Side-chain swaps in a minibinder against a Clp R domain protein

The target, from a Clp R domain-containing protein of Streptosporangiales: MFARFTEEARKAVIRAGILALDAGRPTLETDLMLLALAETRPFTLRSFTATAAAVRERVGAGDTGALLSTLGIDVDVVRRRTRAGADDPAAWRLRRSRVRPLRVMLYGPLGQLPLAMHARKVVEVALWRPGPVTGEHLMWGLLADGANGTARVLSDLGVDLRDLVQELGMPVARRSA

The starting minibinder, 66 residues long: NNDDDAKNRIIIVEKEVVDGKWFLVVFTYNKNGKLLDEMKFEIKGVTESQYDETRRALDRVVNPQQ

Co-folded model of the target and the binder:
């Protein structure tokens, strides 16, 4: 599935996977996809005014890396030296299950992780469009499904959702259905 | 394409106390038991309980659930 992703969008999904593994999550959820977008910024959306730190706090992801960093431990360095290919986007795969076609899996050097239903929907909606899956398409997918809570998180952080939707070019009425 | 690398390494995070100083050491071995890498971090300004917790946190970073 990554073959249709831009490099930036691929890196954002991989970052979401690393965040989910670090948090001990059984699945890749939309809250950590949003955090990964806020961290990696695979887009130039001026209306996305929330900081990665604010999103992290709001979604309750914790920050093991920041904790260890205060003690002089750089977890990114440790991962690179202990797990070959952990930072290499080419070492990660996003695939449908052959046995369970509704199941989408992220595979990588640090482990494997199923996408939760709402996170799978974000990826599938982005893939439905012609052309490459971009960071903007992932952000659009997060906003298009009001059930995943992205709009609530961003609104609580003071993001002007109307400005963000206009910048993405997405009709507001679709989110209210 | 590199799934075997993650399966073929053993990473051990240990506490080490030397001359009253507390360290965490990360040992990386290949499947044949050869040491590939060793990283050592001095841990300062923590209780013994926090030292244990830091070891566990670092261990989770390098040995995530599979």
């Amino acid at each position: 599935m990554f073959a249709r992703f831009t490099e930036e969008a691929r890196k954002a999904v991989i970052r979401a996977g690393i965040l989910a593994l670090d948090a001990g999550r059984p699945t890749l959820e939309t809250d950590l996809m949003l955090l990964a977008l806020a961290e990696t910024r695979p887009f130039t959306l001026r209306s996305f005014t929330a900081t990665a730190a604010a999103v992290r706090e709001r979604v309750g992801a914790g920050d093991t890396g920041a904790l260890l960093s205060t003690l002089g431990i750089d977890v990114d360095v440790v991962r690179r030296r202990t797990r070959a290919g952990a930072d290499d986007p080419a070492a990660w795969r996003l695939r449908r299950s052959r046995v369970r076609p509704l199941r989408v899996m992220l595979y990588g050097p640090l482990g494997q992780l199923p996408l939760a239903m709402h996170a799978r929907k974000v990826v599938e909606v982005a893939l439905w469009r012609p052309g490459p899956v971009t960071g903007e398409h992932l952000m659009w997918g997060l906003l298009a499904d009001g059930a995943n809570g992205t709009a609530r998180v961003l609104s609580d952080l003071g993001v002007d959702l109307r400005d963000l939707v206009q910048e993405l070019g997405m009709p507001v009425a679709r989110r209210s259905a | 394409n590199n799934d075997d690398d993650a399966k073929n390494r053993i990473i051990i995070v240990e506490k080490e106390v030397v001359d009253g100083k507390w360290f965490l050491v990360v040992f990386t071995y290949n499947k044949n038991g050869k040491l590939l890498d060793e990283m050592k971090f001095e841990i300062k300004g923590v209780t013994e309980s926090q030292y244990d917790e830091t070891r566990r946190a670092l261990d989770r970073v390098v040995n995530p659930q599979q």

The site centres on a helical stretch of the target, where nonpolar Leu67, Leu71, Val75 and Val78, with Ile73 in a connecting loop, lead to polar Arg81, Thr82 and Arg83. Target residues around Leu21 and Leu110 complete it. The binder meets the site with strands, a helix and loops.

Every structure and binding effect here is predicted, and none of these binders has been made or tested. Each mutant is built on the parent, meaning the best design so far, and compared with it. Below, residues belong to the binder unless marked as the target's.

Arg9→Lys + Val26→Ala + Asp37→Leu + Phe41→Leu is predicted to bind far worse, so the starting design remains the parent. In that design, Arg9 hydrogen-bonds to the backbone of target Thr82, which Val26 grazes. Asp37 forms a salt bridge with target Arg81, and Phe41 rests on target Ile73 and Val78. The mutant cannot be placed reliably on the target, so its contacts are unknown, but losing both a charge pair and a broad ring is a plausible cause.

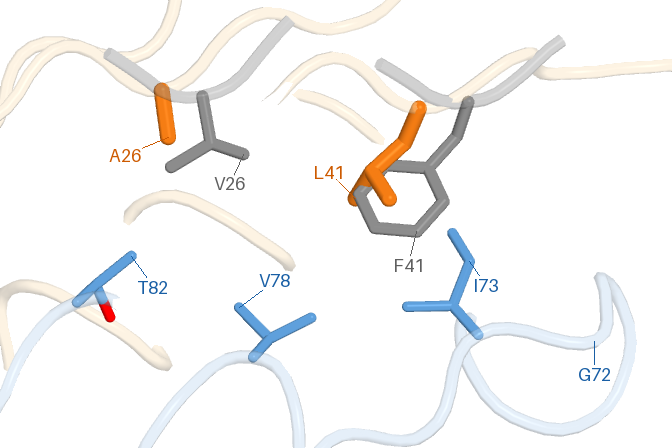
Phe41→Leu and Val26→Ala near target Ile73, Val78 and Thr82, with old side chains gray, new ones orange and target residues blue. The close-ups each come from a single predicted structure, whose polar contacts are dashed; some don't hold up in repeat predictions, and the text doesn't count them.

Ala57→Leu is predicted to be helpful and gives the new parent. From the binder's helix, alanine scarcely reaches target Thr64 and Leu68, whereas leucine sits against target Leu67, probably burying more nonpolar surface. Elsewhere, Arg9 and Arg60 gain hydrogen bonds to the backbones of target Arg81 and Asp22, respectively, while Val61 loses contact with target Arg79.

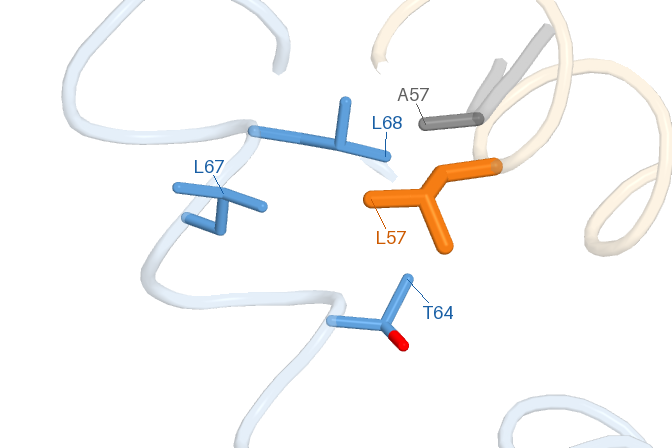
Ala57→Leu beside target Thr64, Leu67 and Leu68.

With Ile11→Leu + Asp37→Leu, predicted affinity is lower, and the parent stays. Both positions are on strands. Leu11 touches target Thr82 and Arg83 as isoleucine does. Leu37 lies against target Arg81 but cannot pair with its charge, and Arg9 loses its bond to that residue's backbone. The missing salt bridge is a likely cost, though either swap could be responsible.

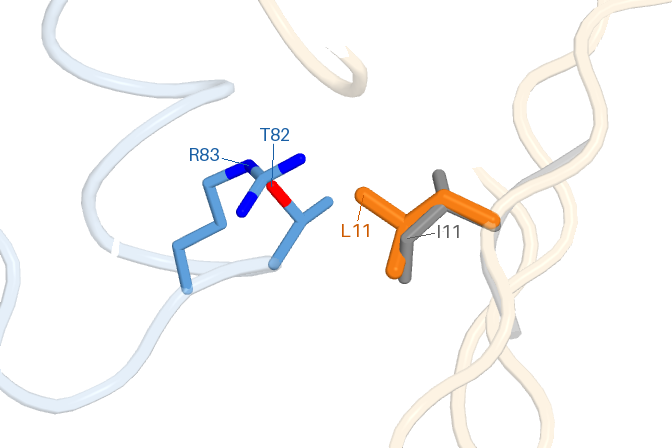
Ile11→Leu beside target Thr82 and Arg83.

Phe41→Tyr + Pro64→Arg is predicted to be very harmful and is dropped. In the parent, Phe41 covers target Ile73 and Val78, and Pro64, in the tail, meets target Leu21 and Leu110. No trustworthy arrangement emerges for the mutant. A hydroxyl or a charge may be hard to accommodate on these nonpolar patches.

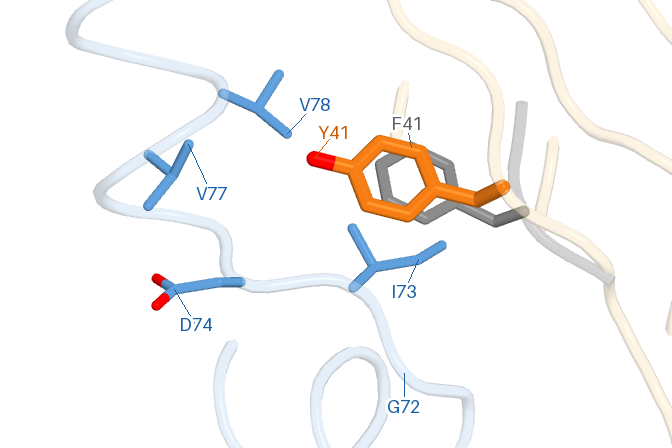
Phe41→Tyr near target Ile73, Asp74, Val77 and Val78.

Thr47→Asn leaves predicted affinity about the same and is not kept. Neither side chain makes lasting contact with the target from this loop.

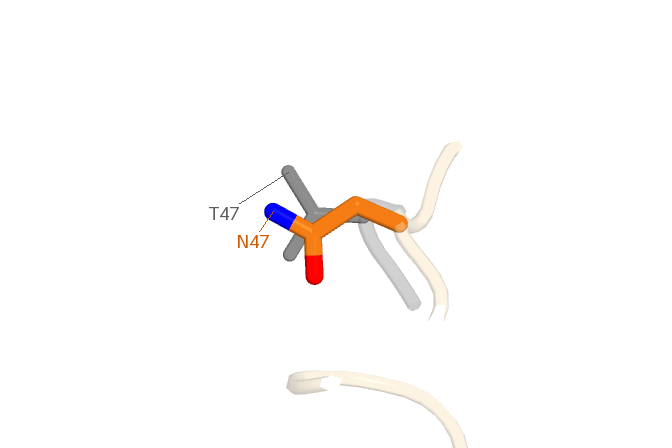
Thr47→Asn, with no target residue close enough to draw.

The mutant Ile11→Met + Glu42→Gly is predicted to bind worse and is set aside. Methionine keeps the contacts with target Thr82 and Arg83, and position 42 only brushes target Leu71 either way, so the contacts offer no clear explanation. Glycine may loosen its strand, or flexible methionine may fit less well than β-branched isoleucine.

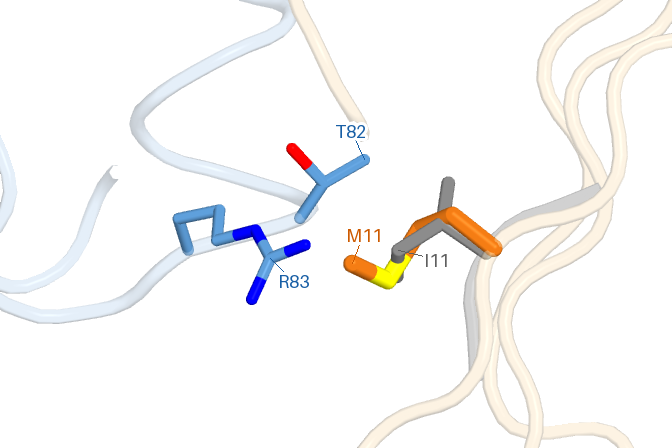
Ile11→Met beside target Thr82 and Arg83.

For Trp22→Tyr + Glu38→Met, predicted affinity is higher, and both strand swaps pass into the parent. Position 22 has no stable target contact, and position 38 only grazes target Arg81, before and after. The new contacts come from Ile43, which settles onto target Leu71 and Ile73. This suggests an indirect adjustment of the sheet, which cannot be assigned to either swap alone.

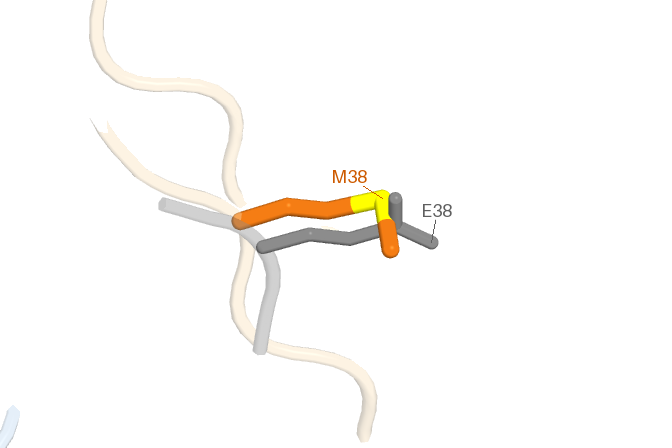
Glu38→Met, with no target residue within drawing range.

Arg9→Leu + Phe41→Leu + Pro64→Lys + Gln65→His is predicted to bind much worse, and the parent stands. Leu9 cannot make arginine's hydrogen bond to the backbone of target Thr82, and Leu41 hardly reaches target Ile73 and Val78. Lys64 still touches target Leu110 but loses target Leu21 and brings a positive charge near target Arg83. His65 stays on target Leu21, trading a bond to the backbone of target Gln112 for a backbone-to-backbone bond with target Leu110. Several costs probably add up.

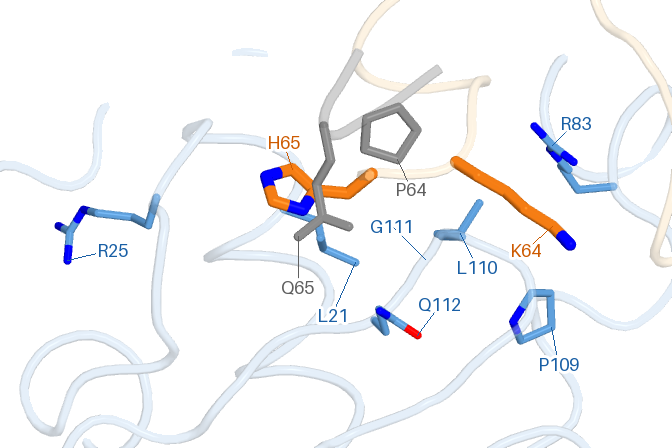
Gln65→His and Pro64→Lys near target Leu21, Arg83, Leu110 and Gln112.

Val17→Glu is predicted to be harmless but brings no gain, so valine stays. This strand position does not engage the target with either residue.

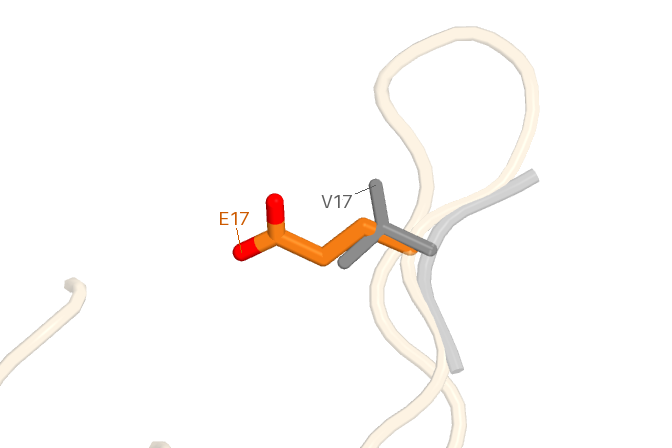
Val17→Glu, with no target residue near enough to show.

Arg55→Tyr makes little difference to predicted binding and is not adopted. Although it shares a helix with Leu57, position 55 holds no persistent target contact before or after.

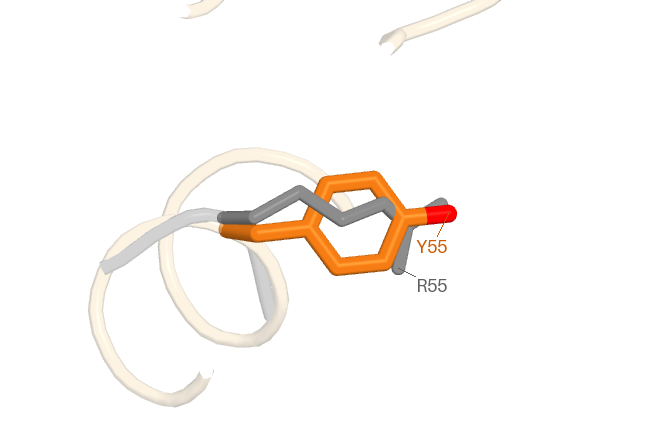
Arg55→Tyr, with no target residue close enough to draw.

Ala6→Asp is predicted to be neutral, leaving the parent as it is. Alanine in this loop just brushes target Ala84. Aspartate touches target Arg83, Ala84 and Pro109 and forms hydrogen bonds with the first two. Added contacts need not bring a gain, perhaps because stripping water from a charged group offsets them.

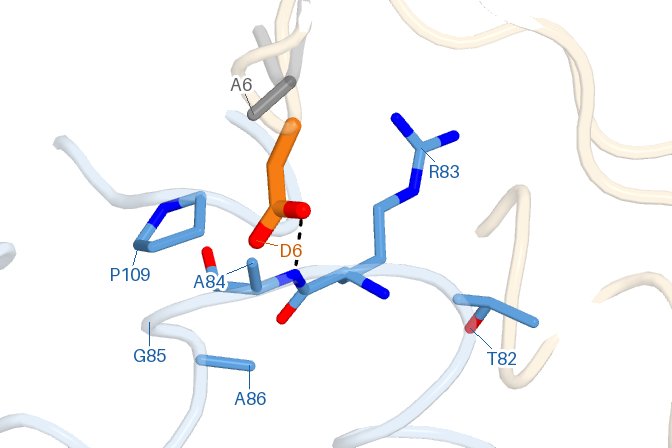
Ala6→Asp near target Arg83, Ala84 and Pro109.

Ala6→Leu + Ile11→Leu lowers predicted affinity and is discarded. Position 6 still only grazes target Ala84, while Leu11 keeps target Thr82 and adds target Arg83, so the contacts do not explain the decline. Leucine and methionine at position 11 both appear in poorer mutants, hinting that this strand prefers isoleucine, although neither is tried alone.

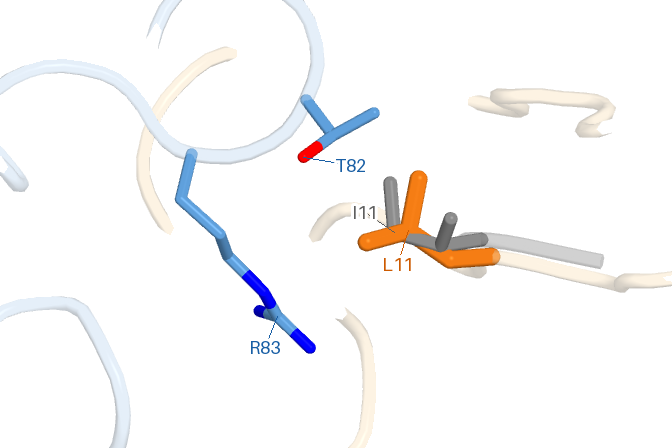
Ile11→Leu next to target Thr82 and Arg83.

Asn32→His + Ser49→Lys + Gln50→Glu + Gln65→Leu is predicted to be harmful, and none of it is kept. The first three positions lack stable target contacts in either design. Gln65 lies against target Leu21 and hydrogen-bonds to the backbone of target Gln112, whereas leucine only skims target Leu110 to Gln112. Losing that hold is the most visible candidate for the cause.

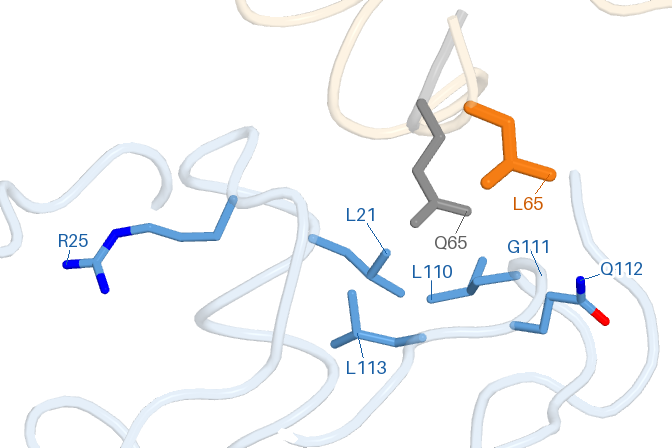
Gln65→Leu near target Leu21, Leu110, Gly111 and Gln112.

With Gln66→Arg, predicted affinity is essentially unchanged, and the parent remains. The terminal residue finds no regular partner on the target in either form, and a new contact between Ala6 and target Arg83 brings no evident benefit.

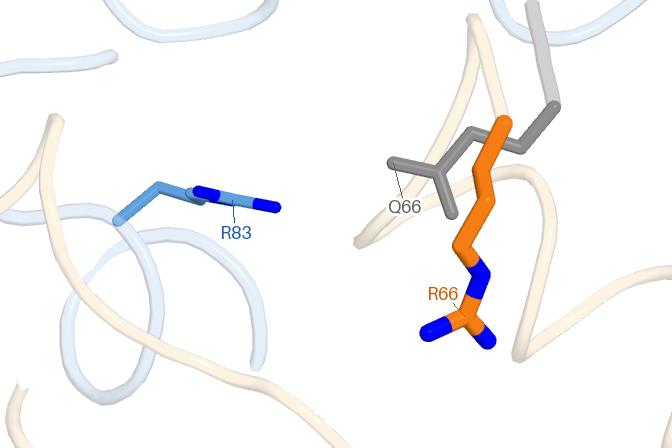
Gln66→Arg with target Arg83.

Lys7→Gly + Ile12→Val + Phe27→Tyr + Asp59→Asn is predicted to bind better and becomes the parent. Position 7 is in a loop, 12 and 27 are on strands, and 59 is in the helix. None contacts the target consistently before or after, so direct contacts cannot explain the gain. An effect on the binder's own fold is possible.

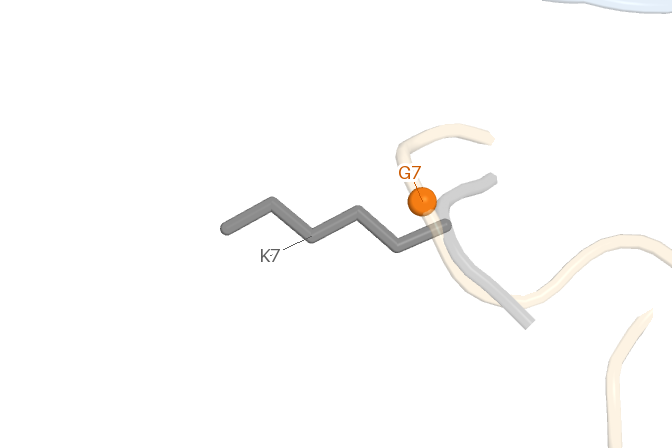
Lys7→Gly, with no target residue near enough to show.

The best design overall carries Lys7→Gly + Ile12→Val + Trp22→Tyr + Phe27→Tyr + Glu38→Met + Ala57→Leu + Asp59→Asn. It is predicted to bind far better than the start, with a confidently modelled interface.

Its sequence: NNDDDAGNRIIVVEKEVVDGKYFLVVYTYNKNGKLLDMMKFEIKGVTESQYDETRRLLNRVVNPQQ

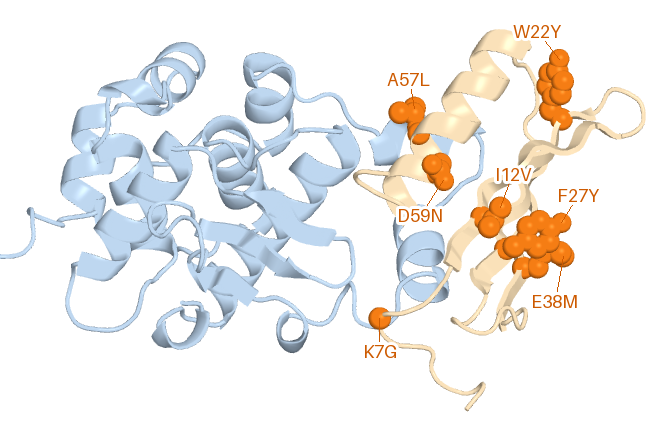
The whole final complex, with the target pale blue, the binder pale orange and side chains that differ from the start as orange spheres.

Against this target, the predictions favor a nonpolar core: Met39, Phe41 and Ile43 over target Val78, Ile73 and Leu71, and Thr54, Leu57, Leu58 and Val61 along target Leu67 to Val75. The preference for leucine over alanine at 57 is the only gain traced to a single swap. Around that core, they favor Ile11 and Val62 on target Thr82, an acid at 37 for target Arg81, and Pro64 against target Leu21 and Leu110. Hydrogen-bonding side chains complete the rim, with Arg9, Arg60 and Gln65 reaching the target's backbone and Asn63 meeting target Arg83.

On the less certain evidence of combined swaps, the predictions disfavor shrinking Phe41 or giving it a hydroxyl, removing the charge at 37, putting a positive charge at 64, and replacing Arg9, Ile11 or Gln65. They favor keeping these contacts intact while varying positions outside the interface, where single swaps are neutral but some combinations help.